Biochemist: A phenylalanine on a helix of CheD, a probable chemoreceptor glutamine deamidase, stands out among the site's small and charged residues. The target sequence is: MKPSARSPRDISAASTQQVHQGDCHVTNDKDVAFSTVLGSCVAACIRDKLTGVGGMNHFLLGVQSDSSRDRYGESARYGAYAMEELINKVLNQGSGQRDQLEIKVFGGGNINQKMDDVGAKNAAFVRGFLSAEGYKAAAEDLGGTYARRVVFQPVLGKVFVKHLDSSINDTLIKEEISKANKPVVEHDDIELF

Our 94-residue minibinder starts as: SERERILKEVDEDEEKAKEKVKKVKKEELEKFMLKEYEKFLKFLKRKFGKSNNKKLEEEVKRRYKRKALFVFDRFFEINGLPFGEELLSILEKL

The predicted pose of the binder on its target:
Amino acid sequence: MKPSARSPRDISAASTQQVHQGDCHVTNDKDVAFSTVLGSCVAACIRDKLTGVGGMNHFLLGVQSDSSRDRYGESARYGAYAMEELINKVLNQGSGQRDQLEIKVFGGGNINQKMDDVGAKNAAFVRGFLSAEGYKAAAEDLGGTYARRVVFQPVLGKVFVKHLDSSINDTLIKEEISKANKPVVEHDDIELF
Amino acid sequence: SERERILKEVDEDEEKAKEKVKKVKKEELEKFMLKEYEKFLKFLKRKFGKSNNKKLEEEVKRRYKRKALFVFDRFFEINGLPFGEELLSILEKL
């Protein structure tokens, strides 16, 4: 199912907020929109259908580790933390009902043909996480060879996705390489409802 | 609380499974995961067989499936293999 593509003109001005890698923002304000740009990273847009409370995150797996045996396999844990944080914030501020969450996921593009397809790993992770947690995405726009801009109005339930020209790819690739070399941060203290 | 104790048992089992998976060959991964799932079903029956706490039981099941995802991640990072669609198909069988 393809996400809706509509003009962002209706969401200008009032309060468009940028969502950067590592960010997680939630709102109950119908005038707020969240915007992000995704290369190989993934964004989830989650909305509580009963209240309109919703939010957006932006995360990347594939961080480089220091080769400690105890640290192998920690990239999926970071992704689980990012998803848990958003889901819990929406549940806590909304109705608290898991079956009322509307989840849409975007990104995971293969914009760097000279490296392993990190986007495919990110896309596979988010699909696996949703399956394990018993969610079905209401919409997906994952994979491909292009970057995306996503704008989400949680309370209104509107998502706009634009596939970007390859001209931005070099900038995004440099940013992703830099972030991929950072140590993994542990987030063991957050659990889902 | 009882919730916290049960979820801790699942998390502790995750660490054991991550250690066991180091010895598993790729062609045996599905069999390994299905055997671990059979053990989990016995655990569920022991903890919830007479319980009416359906909400907690579903939460424990979700925590287990997340455990499986982390065991996959450990397996593929150790072996230098891509995390991909065939792993998702195994996860769906759990």

Structural biologist: That is target F125, which meets L69 on the binder's third helix. All structures and outcomes here are computed, not measured. Each step is compared with the baseline, the best design so far.

Biochemist: Is R74→P in the binder an upgrade?

Structural biologist: No, a large predicted downgrade. R74, on helix 3, rests against target Y72 and hydrogen-bonds to its backbone. Proline cannot make that bond and probably distorts the helix, though the variant cannot be placed reliably.

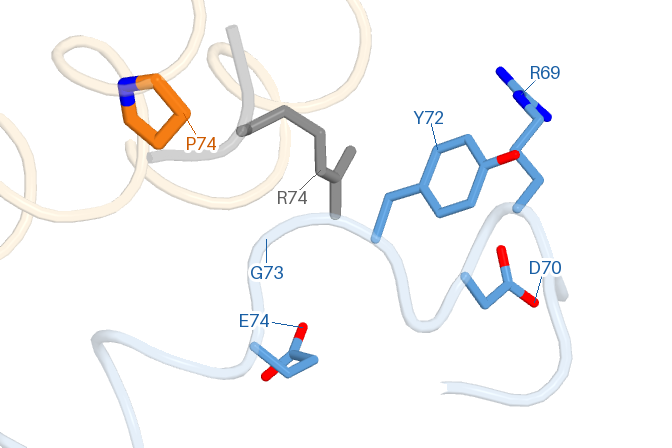
R74→P overlaid on the earlier pose, with the old side chain gray, the new one orange, and target residues including Y72 and G73 blue. Only one of the repeated predictions is pictured each time, with dashes for its possible hydrogen bonds; a bond that most other predictions lack is treated as absent in the text.

Biochemist: Is the effect of E77→M on affinity positive, negative, or null?

Structural biologist: Strongly negative, as modelled. E77, on helix 3, forms a salt bridge with target K121 and hydrogen-bonds to target S75 and the G73 backbone. The new pose is uncertain, but methionine lacks the carboxylate those interactions use.

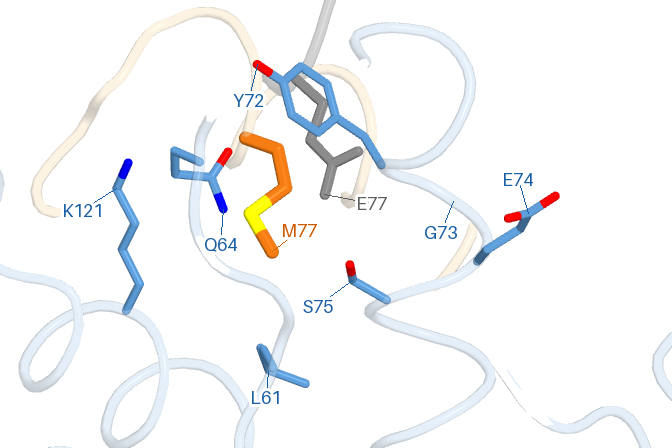
E77→M near target G73, S75 and K121.

Biochemist: Tell me what R62→E + D73→E does to affinity.

Structural biologist: It lowers predicted affinity sharply, leaving no dependable pose. On helix 3, R62 pairs with target E133, despite lying near the target's positive R98, while D73 hydrogen-bonds to target S75 and the A76 backbone. Reversing one charge or lengthening the other side chain could each be responsible.

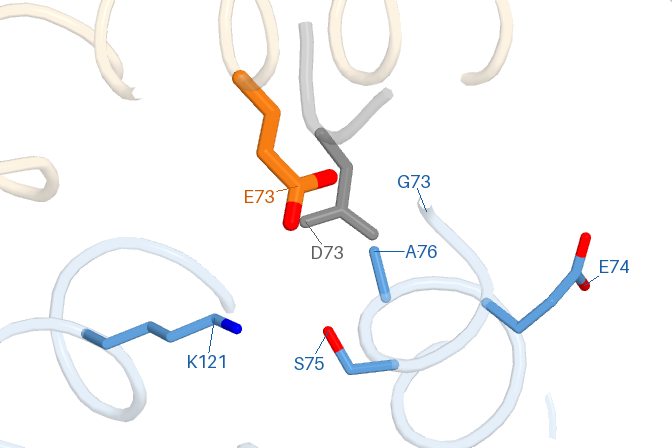
D73→E overlaid on the earlier pose, near target G73, S75 and A76.

Biochemist: Does I78→M hurt binding?

Structural biologist: Yes, it hurts predicted binding badly. I78, on helix 3, has no consistent target contact, and the variant's placement is unclear, so the contacts offer no explanation.

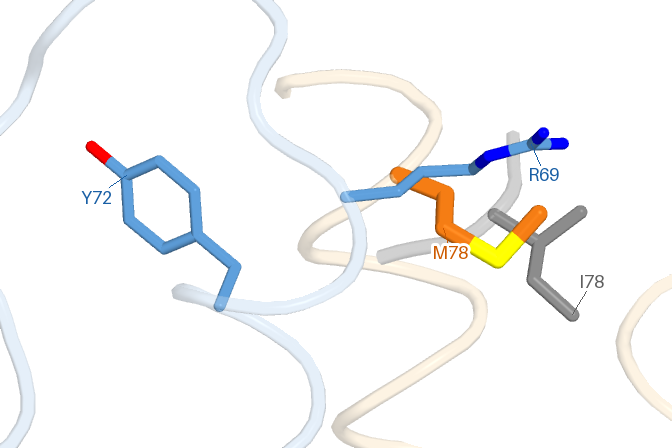
I78→M near target R69 and Y72.

Biochemist: Is F70→Q an upgrade?

Structural biologist: No, a severe downgrade in the predictions. From helix 3, the F70 ring lies against target A76, R77 and A80. Polar glutamine presumably covers that patch poorly, and no trustworthy pose emerges. The starting design remains our baseline.

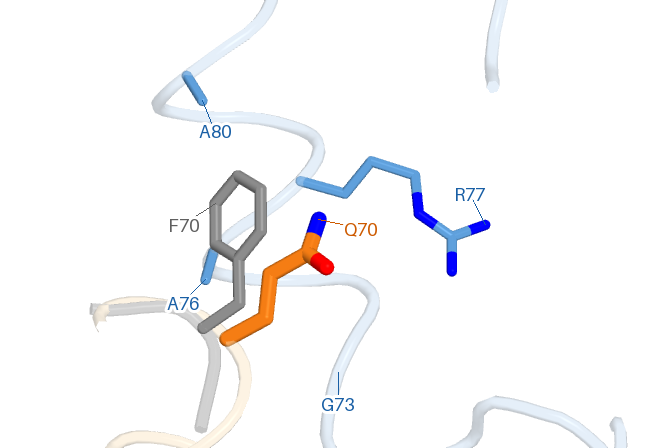
F70→Q near target A76, R77 and A80.

Biochemist: Is the effect of D73→F positive, negative, or null?

Structural biologist: Positive for computed affinity, so it joins the baseline. Aspartate's hydrogen bonds give way to a ring nestled against target L61, A76, K121 and F125. The binder shifts: its E77 loses the bond to target G73 but leans on K121, and its F83 leaves target F125. Burying nonpolar surface seems to outweigh those losses.

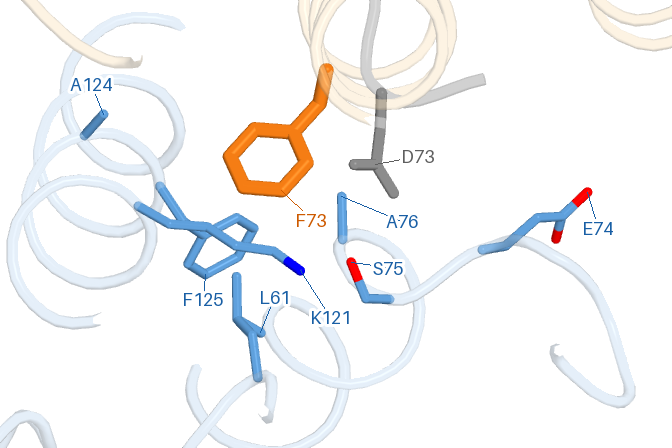
D73→F near target L61, A76, K121 and F125.

Biochemist: What does R74→F + E92→L do to affinity?

Structural biologist: It raises modelled affinity, and both swaps carry forward. Binder R74, by now hydrogen-bonded to the target's G73 backbone, becomes a ring lying on that glycine. On helix 4, E92 has no lasting contact, whereas leucine reaches target G128. Glycines leave backbone exposed, which may suit a nonpolar cover.

The pose also moves. Binder I78 meets target Y72, binder L88 trades target R127 for A124, and binder E85 loses its salt bridge to R127. Neither swap can take the credit alone.

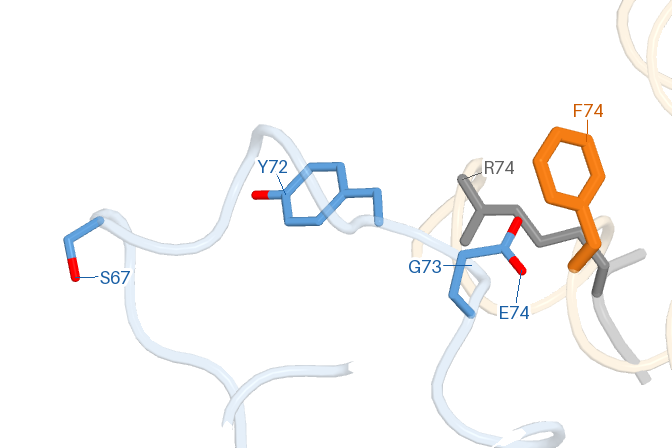
R74→F near target Y72, G73 and E74.

Biochemist: Does E77→K hurt binding?

Structural biologist: Yes, expected binding falls steeply, so glutamate stays. The swap puts a positive charge where E77 pairs with target K121 and accepts hydrogen bonds from target S75 and G73. There is no reliable pose to show repulsion, and since neutral methionine also fares badly, losing the carboxylate may be enough.

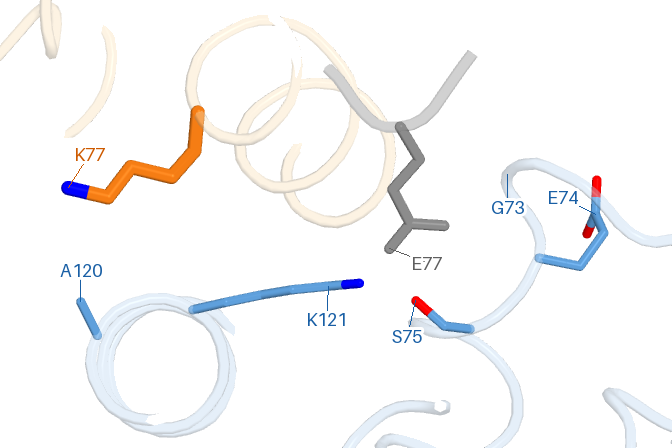
E77→K overlaid on the earlier pose, near target G73, S75 and K121.

Biochemist: Is K18→A an upgrade?

Structural biologist: No, a large computed downgrade, so lysine stays. In this baseline K18, on helix 1, forms a salt bridge with target E74, although it also sits near target R77. Alanine keeps no regular contact, and the binder shifts, its R62, E77 and I78 losing their packing against target R98, G73 and Y72, respectively. The lysine may help set the binder's orientation.

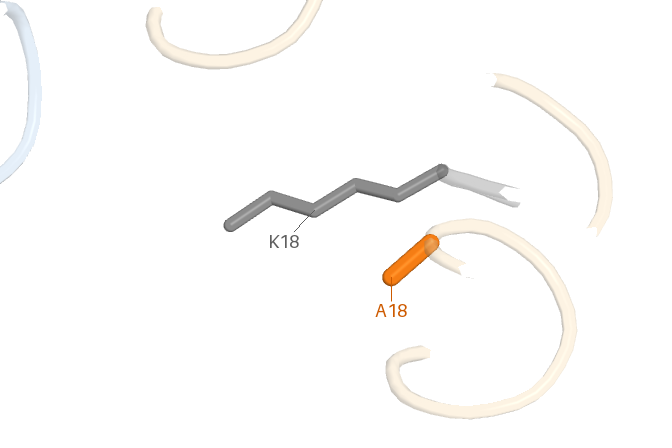
K18→A with the old binder overlaid on the new pose and no target residue near enough to draw.

Biochemist: Is the effect of K18→S + F73→Q positive, negative, or null?

Structural biologist: Very negative for predicted affinity, and the baseline stands. The binder gives up that same lysine, plus the ring touching target L61, A76, K121, A124 and F125. Both losses plausibly matter, but their shares cannot be separated, and the resulting pose is unresolved.

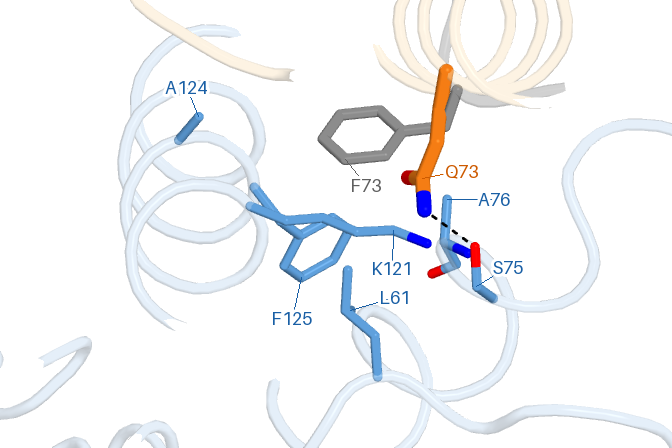
F73→Q near target L61, A76, A124 and F125.

Biochemist: Tell me what F72→L does to affinity.

Structural biologist: It raises predicted affinity and enters the baseline. Neither side chain at this helix 3 position consistently touches the target, so direct contacts don't explain it. Elsewhere, binder E85 and L88 regain target R127 and binder L91 meets target G128, while binder I78 and L88 release target Y72 and A124. Perhaps the smaller residue lets helix 4 settle differently.

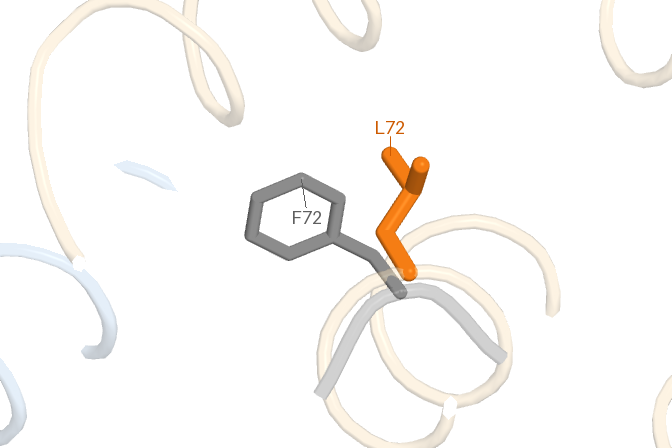
F72→L, with no target residue near enough to draw.

Biochemist: Does L91→N hurt binding?

Structural biologist: No, modelled binding is essentially unchanged, and the baseline keeps leucine. On helix 4, L91 rests on target G128, while asparagine hydrogen-bonds to that residue's backbone, apparently an even trade. Meanwhile binder L88 gains target A124, binder F73 loses target K121, and binder K67 approaches the target's like-charged R77.

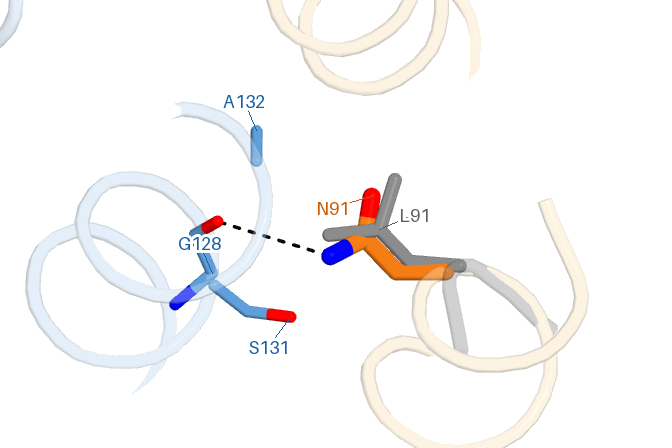
L91→N near target G128, S131 and A132.

Biochemist: Is R3→A an upgrade?

Structural biologist: No, more of a predicted sidegrade, and it isn't kept. R3, on helix 1, only grazes target E191 in this baseline, so there is probably little to lose. Alanine makes no persistent contact, and new packing of binder R66 and F74 against target E84 and Y72 brings no net gain.

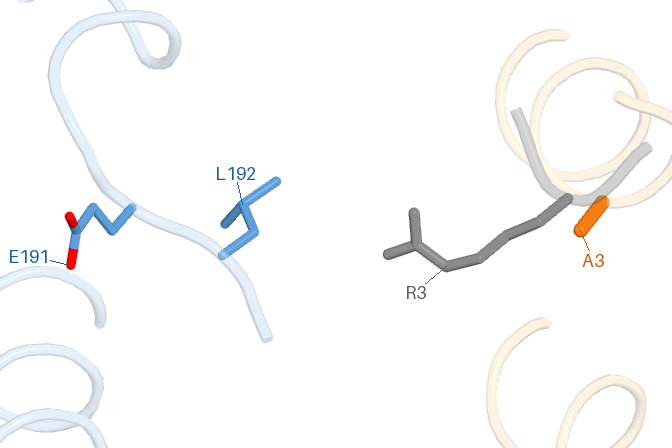
R3→A near target E191 and L192.

Biochemist: Is the effect of R62→E + E77→K positive, negative, or null?

Structural biologist: Heavily negative for computed affinity, so neither is retained. Binder R62 lies against target R98 and E133, so glutamate might exchange one repulsion for another, though no clear pose shows it. E77→K removes the acid facing target K121 and S75, and its earlier result alone suggests it could account for the drop.

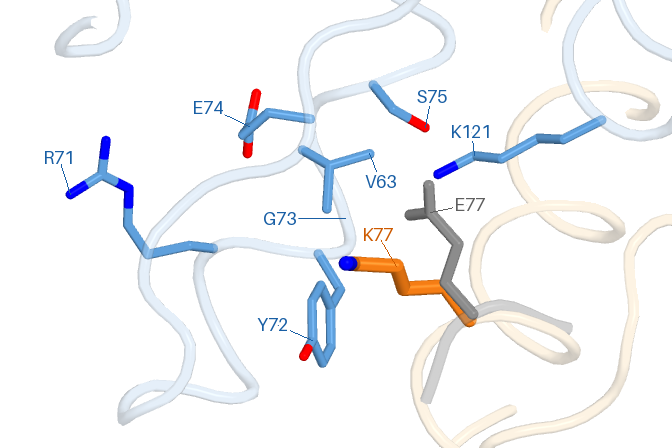
E77→K overlaid on the earlier pose, near target G73, E74, S75 and K121.

Biochemist: What does I78→M do to affinity on this baseline?

Structural biologist: It leaves expected affinity about unchanged, so isoleucine stays. I78 just brushes target R69, while methionine settles against target Y72, as does binder F74. The same swap is very damaging in the starting design, so tolerance appears to depend on the surrounding interface.

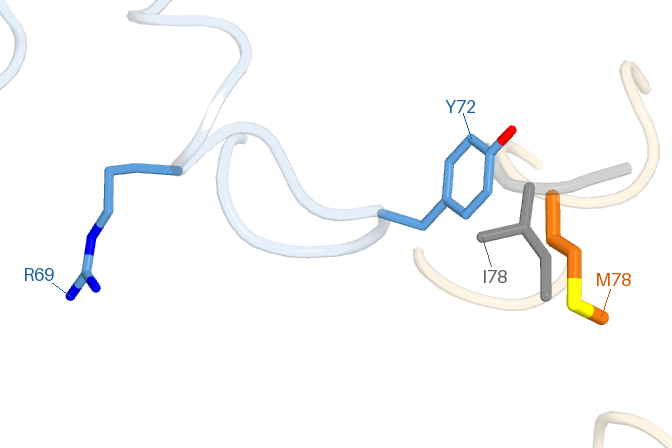
I78→M beside target R69 and Y72.

Biochemist: Does E59→F + R62→P hurt binding?

Structural biologist: Yes, predicted binding suffers greatly, and both are dropped. Binder E59 has no stable target contact, while R62 lies against target R98 and E133. Proline removes that long side chain and may disrupt helix 3, which holds both positions. But the pose is doubtful, and the phenylalanine could contribute too.

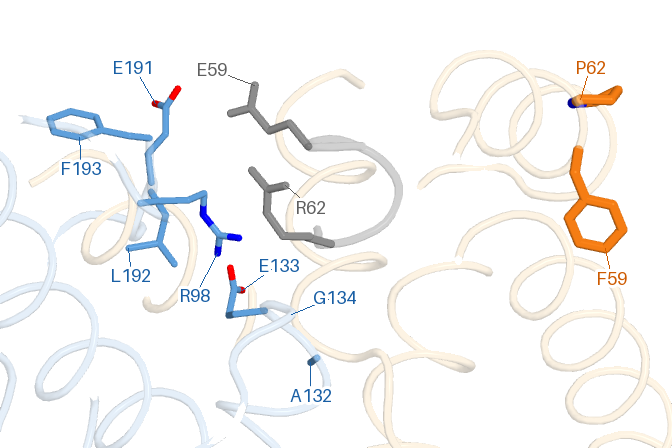
E59→F + R62→P overlaid on the earlier pose, near target R98, E133 and E191.

Biochemist: Which design ranks best overall?

Structural biologist: The one carrying F72→L + D73→F + R74→F + E92→L, which ranks far above the start and has a confidently predicted interface. Its sequence is: SERERILKEVDEDEEKAKEKVKKVKKEELEKFMLKEYEKFLKFLKRKFGKSNNKKLEEEVKRRYKRKALFVLFFFFEINGLPFGEELLSILLKL

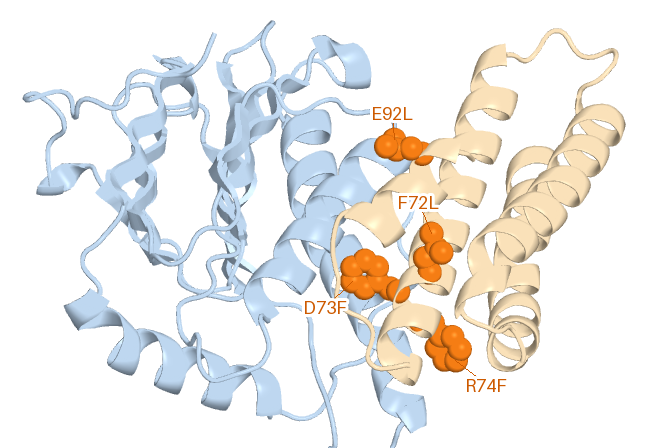
The whole final complex, with the target pale blue, the binder pale orange, and side chains that differ from the start as orange spheres.

Biochemist: So what does this target want from a binder?

Structural biologist: The predictions favor a nonpolar face on helix 3: L69 against target F125, G128 and F129, an aromatic F70 over target A76, R77 and A80, and another ring, F73, against target L61 and F125. Beside that face they favor an acid, binder E77, for target K121, S75 and the G73 backbone. Binder F74 and L92 are supported only as a pair, and L72 seems to help indirectly.

Around the edge, the favored design keeps K18 and R62, and its E14, R66 and E85 form salt bridges with target R77, E84 and R127, respectively. Binder positions 3 and 91 tolerate the swaps tried, while 78 depends on context. The predictions argue against proline in helix 3, glutamine in place of the central rings, trimming K18, and removing or reversing the charge of E77.